User: The target is a RanBP2-type domain-containing protein from Gammaproteobacteria.

Target sequence: MSAREVYLAADPVNAEIAKDVLVNHGIAAHVRSQHLWGGMGELPANVYPSVWVDEADDYDAARALIVDFERGALNDGRPWQCPACGEYLDAQFEQCWNCETLKPAD

Starting minibinder: GVDIERFVELLSDVLSPEQLRKFRRNLERFAKSRRKRELLKEAYREIMANREEFVRMVRENPIYRAALSNPETFYLFLKQLIKYFKAKRQ

In silico complex, binder last:
Amino acid sequence: MSAREVYLAADPVNAEIAKDVLVNHGIAAHVRSQHLWGGMGELPANVYPSVWVDEADDYDAARALIVDFERGALNDGRPWQCPACGEYLDAQFEQCWNCETLKPAD
Amino acid sequence: GVDIERFVELLSDVLSPEQLRKFRRNLERFAKSRRKRELLKEAYREIMANREEFVRMVRENPIYRAALSNPETFYLFLKQLIKYFKAKRQ
Repeated sequence: MSAREVYLAADPVNAEIAKDVLVNHGIAAHVRSQHLWGGMGELPANVYPSVWVDEADDYDAARALIVDFERGALNDGRPWQCPACGEYLDAQFEQCWNCETLKPAD
Repeated sequence: GVDIERFVELLSDVLSPEQLRKFRRNLERFAKSRRKRELLKEAYREIMANREEFVRMVRENPIYRAALSNPETFYLFLKQLIKYFKAKRQ
């Protein structure tokens, strides 16, 4: 099984975000730069980066995650309680606003 | 520092009402965090210097709209935007 392209990005920022979504949801992924001109400077071709899953078997899951993220449908749903101060926070918060404790893993 | 109302207004016709509310919340949280406030100030400076391109990027790319409204990706997005806009000035 080889790597497979799952997302053609509009720019490097786009590619890094898409890759981060996959990795944070357990899918091994990497960005491939298509700019063969990166070291030459004087060749101003626009080359779009792409995001690849390391295992082609992850393609369908990766596509679904990206689509759901774009639609705002990636919601793990559960509020979490800050372990240091006891505040309840929506799933979307990564850090407690009251004491700055980071969201526990899992 | 960062004019949160002006930043929110910049995207007011690009983000859905729900996305805009989450974006404002992210901005307010970053502005209160010592560690994240400096990143936000730097990103704001770069974004406002490149307002038209930034707005176009967000309008044309659903993944950016989602990233701005999602706290997990908001930090990464700000970091990458700073890098991107600084590189374009070179």

Every structure and outcome here reflects a computed view of the interface, with nothing measured in a lab.

What do the binder changes R34->Q and L76->I do in the first step?

Advisor: They are predicted to be tolerated, with no real gain, so the starting design remains the template, the best design so far on which each step builds. Binder position 34 makes no lasting contact either way. L76 rests against target I17 and D20, whereas isoleucine only grazes D20, so some packing here appears dispensable.

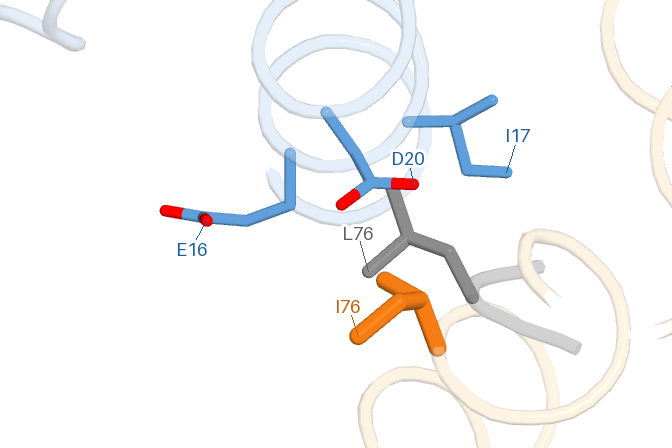
L76->I beside target E16, I17 and D20, with the old side chain gray, the new one orange and target residues blue. In every panel, a dashed line is a polar contact in that particular model; only those that persist from model to model count as bonds in the text.

User: What about A66->Y with Q80->N?

Advisor: Predicted affinity is lower. In the template, binder A66 lies against target F69 and E70, and binder Q80 against target V13 and E16. The variant cannot be placed reliably, so its contacts are unknown. Tyrosine may crowd a space suited to alanine.

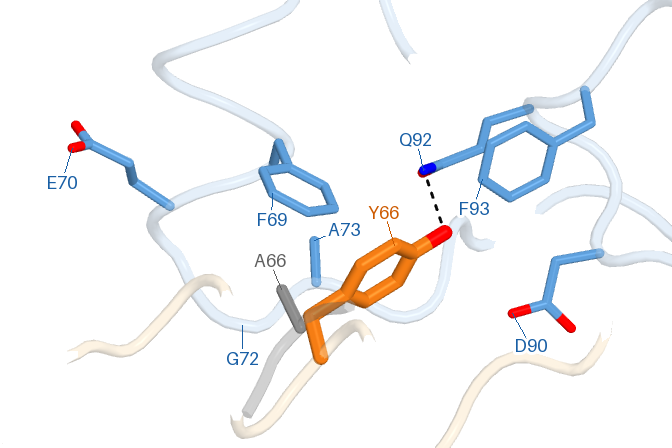
A66->Y near target F69, E70 and F93.

User: How do R35->L, E72->M and L76->Y fare?

Advisor: The modelled interaction gets weaker, and the binder's placement is uncertain. Binder R35 has no stable contact to lose. Methionine removes the charge that binder E72 holds close to the similarly negative target D20, but cannot reproduce its hydrogen bond to target N24. Tyrosine may also be too bulky at 76.

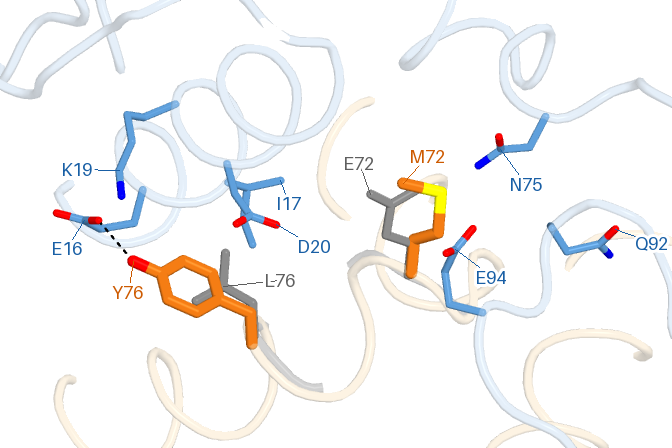
E72->M and L76->Y with target E16, I17, K19 and D20.

User: And Q80->R together with Y84->D?

Advisor: This pair is predicted to be damaging. Both original binder residues touch target V13. No dependable structure emerges, but replacing an aromatic ring with a short, charged aspartate plausibly takes away nonpolar cover from that valine.

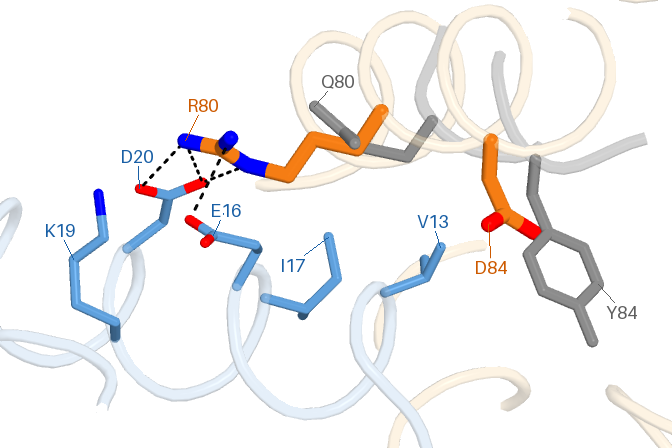
Q80->R and Y84->D near target V13, E16 and I17.

User: What happens with N70->Q and L81->R?

Advisor: Predicted affinity drops. Binder N70, in a loop, leans on target F69, while binder L81 just brushes target V13. These modest contacts don't explain the loss, and the variant's own are unresolved.

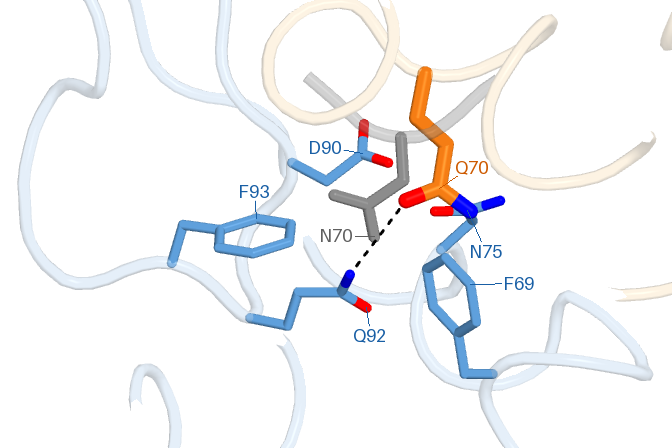
N70->Q with target F69, Q92 and F93.

User: Suppose the changes are P62->A, L76->Y and Y84->I.

Advisor: Together they weaken the modelled interaction. Binder P62 normally meets target E70, L76 meets target I17 and D20, and Y84 meets target V13. The new arrangement is unclear. Tyrosine at 76 again accompanies a loss, though never as the only change.

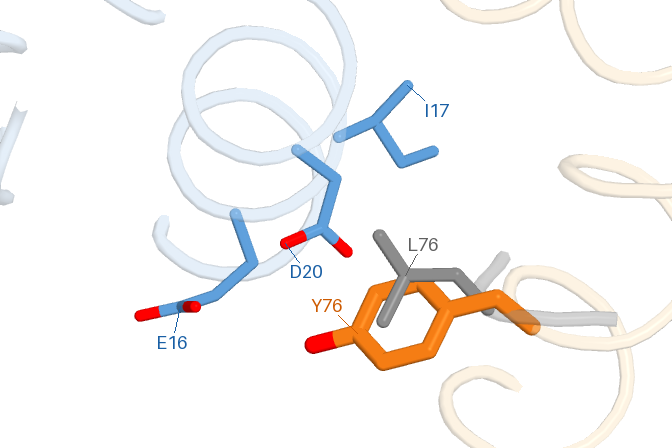
L76->Y beside target E16, I17 and D20.

User: What comes of R25->Y and N70->F?

Advisor: Predicted affinity is about level, so neither is kept. Binder R25 only skims target D90, while tyrosine lies against target F93 and W97. Binder F70 keeps the contact with target F69 and adds target Q92. Elsewhere, binder I63 reaches target Y7, but binder N61 loses its hydrogen bond to target N14, perhaps cancelling the extra packing.

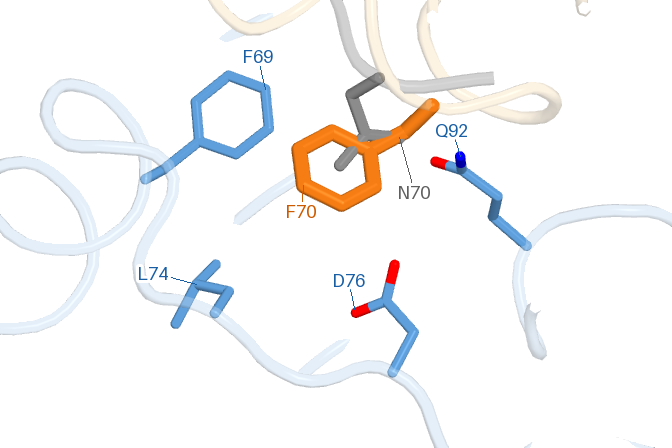
N70->F among target F69, L74, D76 and Q92.

User: How about N61->F and T73->W?

Advisor: The modelled interaction is weaker, with no trustworthy placement. Phenylalanine cannot supply the side-chain hydrogen bond from binder N61 to target N14. Binder T73 already touches target F69, so tryptophan may not fit. Either could be responsible.

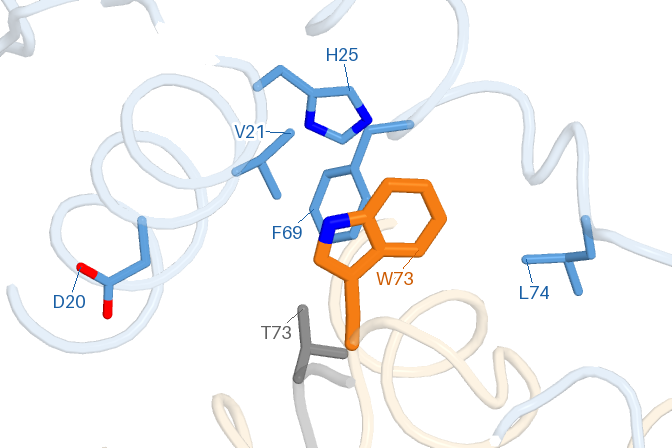
T73->W near target D20, V21, H25 and F69.

User: What do K36->Y and L76->W give?

Advisor: They give lower predicted affinity. Binder K36 has no persistent partner in the template, which casts suspicion on position 76. The variant's contacts are uncertain, but tryptophan, like tyrosine, may be too large against the target helix bearing I17 and D20.

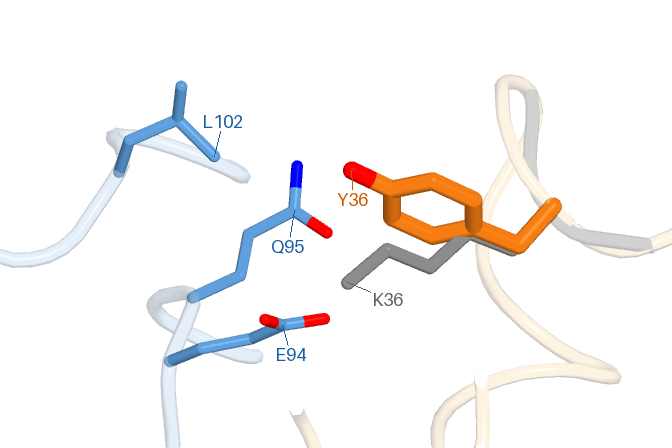
K36->Y, overlaid on the template's pose, near target E94, Q95 and L102.

User: And R29->Y, K36->W and A67->E?

Advisor: The trio is predicted to be damaging and yields no reliable arrangement. Binder R29 lightly touches target L89 and W97, and binder K36 has no firm contact. Binder A67 sits on target I17, where glutamate would press a charge against a hydrophobic side chain, a plausible cause.

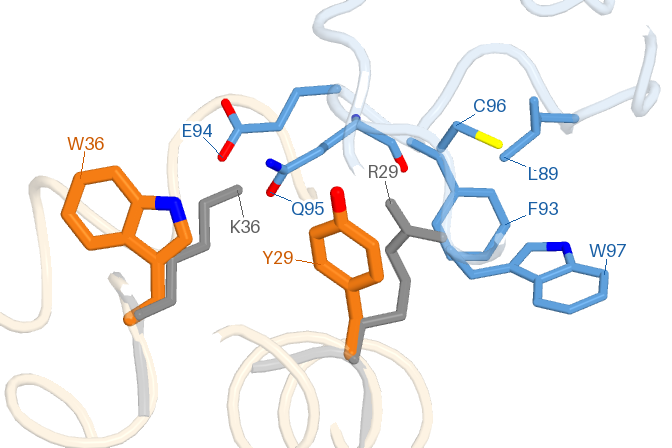
R29->Y and K36->W, overlaid on the template's pose, with target L89, F93 and W97.

User: What is the effect of R25->S, A66->M and S69->T?

Advisor: Affinity is predicted to fall. Binder R25 and S69 have little or no contact, whereas A66 nestles against target F69 and E70. The new contacts cannot be read, but a larger residue at 66 is again suspect.

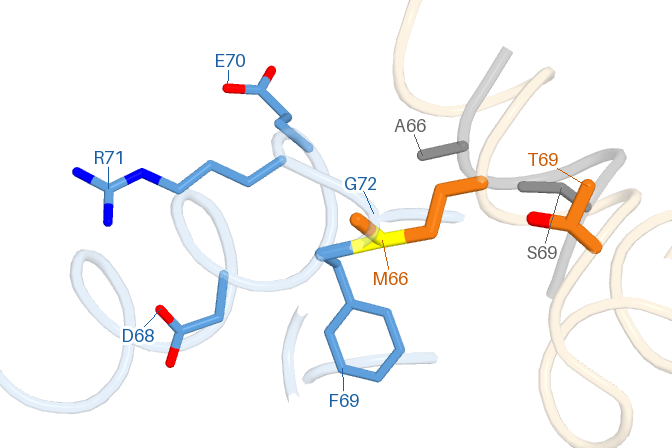
A66->M and S69->T beside target D68, F69, E70 and R71.

User: What if the step is R29->E, P62->R and A66->L?

Advisor: The modelled interaction weakens, leaving the binder's position in doubt. Binder R29 is peripheral, but P62 and A66 both touch target E70. Arginine might be expected to pair with that glutamate, yet no net benefit appears. Tyrosine, methionine and leucine at 66 all accompany losses, suggesting limited room, although none is tested alone.

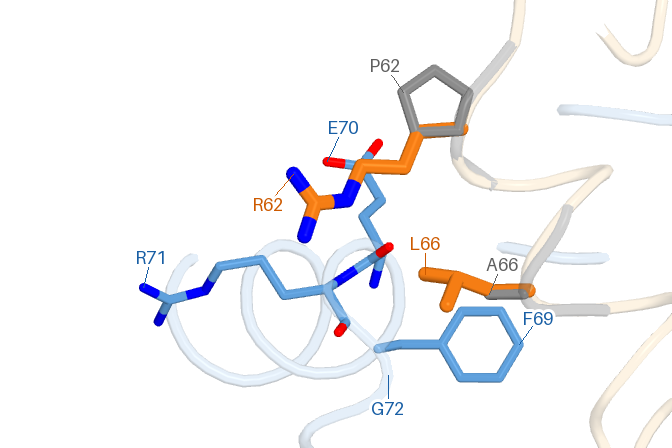
A66->L and P62->R, overlaid on the template's pose, near target F69, E70 and R71.

User: How do R25->K and Q80->S compare?

Advisor: They are predicted to be tolerated, and the template is still the starting design. The geometry is uncertain, so it is unclear what becomes of binder R25's faint contact with target D90 or binder Q80's packing against target V13 and E16. Tentatively, glutamine at 80 is not essential.

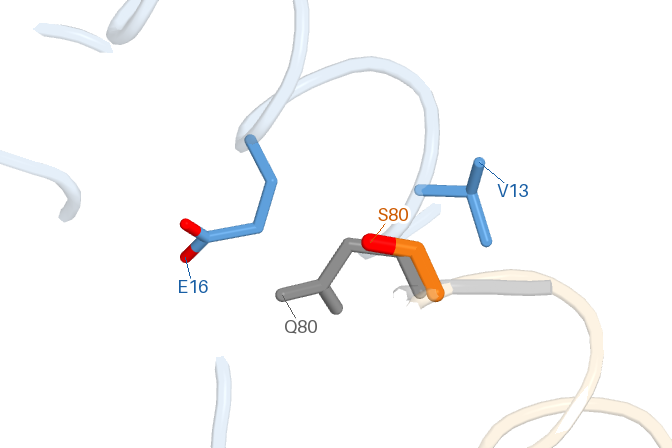
Q80->S with target V13 and E16.

User: What about Y64->K and E72->Q?

Advisor: Predicted affinity is far higher, and this variant becomes the template. Binder Y64 hydrogen-bonds to target D11 and the backbone of N14, and lies against target V13, N14 and I17. Lysine gives up some packing but forms a salt bridge with D11, hydrogen-bonds to N14 and still touches V13.

At binder position 72, glutamine keeps the hydrogen bond to target N24, removes the negative charge beside target D20, and contacts target F93 and W97. Binder R35 also gains hydrogen bonds to target N98, and binder I63 meets target N14. Both changes plausibly suit an acidic surface, one adding attraction and the other relieving repulsion, but this step cannot apportion the credit.

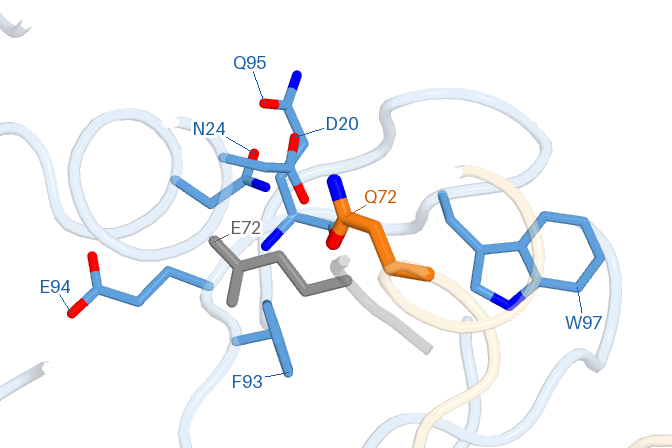
E72->Q among target D20, N24, F93 and W97.

User: On that template, what do R35->M and L76->G do?

Advisor: They make the modelled interaction weaker. Binder M35 loses arginine's hydrogen bonds to target N98 and merely brushes it. Glycine at 76 leaves target I17, hardly reaches target D20, and may loosen its own helix. Binder P62 also loses target E70, binder Q72 loses its hydrogen bond to target N24, and binder N70 shifts from target F93 to F69.

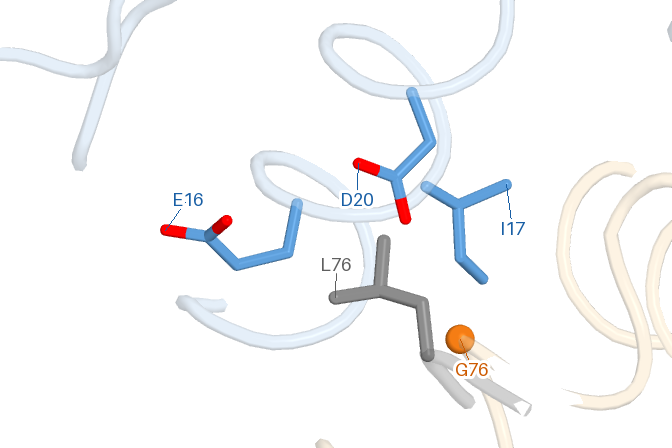
L76->G beside target E16, I17 and D20.

User: And S33->D, P71->Q and T73->A?

Advisor: This set is predicted to be advantageous, and all three join the template. Binder P71 rests on target W97, while glutamine instead hydrogen-bonds to the backbone of target Y88 and touches target L89. An amide suits the exposed backbone of a strand, which may explain the gain. Binder A73 keeps threonine's contact with target F69 but not F93, and binder N70 moves from F93 to F69. Position 33 has no lasting contact before or after, and no change is isolated.

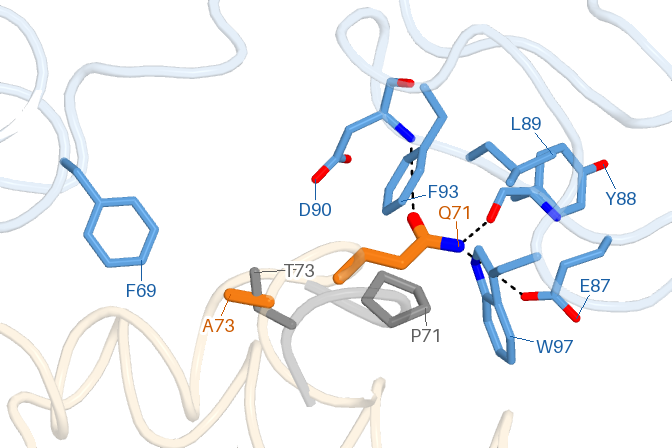
P71->Q and T73->A with target F69, Y88, L89, F93 and W97.

User: What follows from L76->N and Q80->D?

Advisor: Predicted affinity is far lower, with no credible placement. Asparagine puts a polar group where binder L76 covers target I17. Aspartate puts a negative charge where binder Q80 meets target V13 and E16. Lost hydrophobic contact and repulsion from E16 are both reasonable guesses.

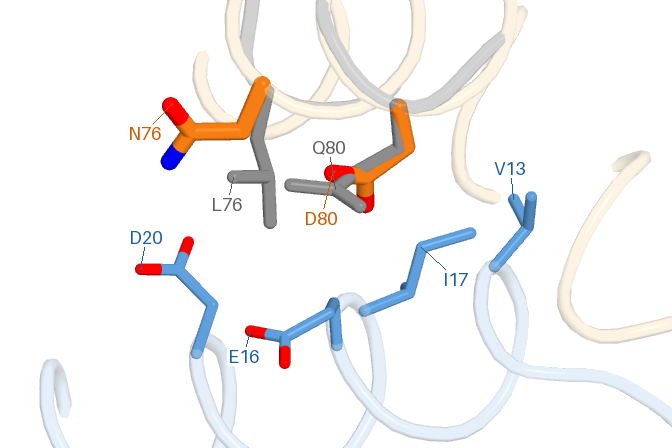
L76->N and Q80->D, overlaid on the template's pose, near target V13, E16, I17 and D20.

User: How do K36->R and K64->Y turn out?

Advisor: The modelled interaction gets much weaker, so the template stands. Binder R36 keeps lysine's contact with target W97 and adds a salt bridge to target E87. Binder Y64 recovers its original hydrogen bonds and packing on target V13, N14 and I17, but the salt bridge to target D11 disappears. Since the contacts at 36 look benign, losing K64 is the likelier cause, though the changes come together.

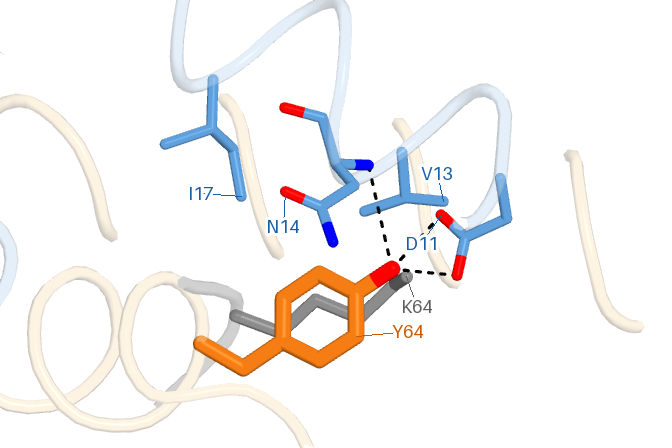
K64->Y with target D11, V13, N14 and I17.

User: Which design is best overall, and what does this target want from a binder?

Advisor: The best carries S33->D, Y64->K, P71->Q, E72->Q and T73->A. Its predicted affinity is far higher than the starting design's, and its interface is modelled with confidence.

Its sequence is: GVDIERFVELLSDVLSPEQLRKFRRNLERFAKDRRKRELLKEAYREIMANREEFVRMVRENPIKRAALSNQQAFYLFLKQLIKYFKAKRQ

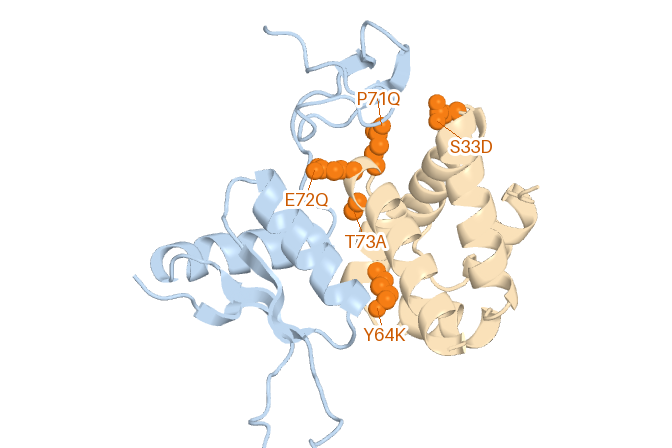
The whole final complex, with the target pale blue, the binder pale orange and side chains that differ from the start as orange spheres.

The predictions favor a hydrophobic center, with binder I63, A66, A67, A73, L76, F77 and Y84 covering the target's helical patch of V13, I17 and F69. They lean toward small residues at 66, 67 and 73, and leucine or isoleucine at 76.

Around that center, they favor polar groups matched to the target: a positive charge at binder 64 for target D11, a neutral amide at 72 for target N24, and amides at 61 and 71 for target N14 and the Y88 backbone. At the edge, binder R29 pairs with target E87, while binder F30 and K36 rest on target W97.

They disfavor acidic residues at binder 67, 72, 80 and 84, bulk at 66 and 73, and aromatics, glycine or asparagine at 76. Because every step combines changes, each of these preferences remains an inference.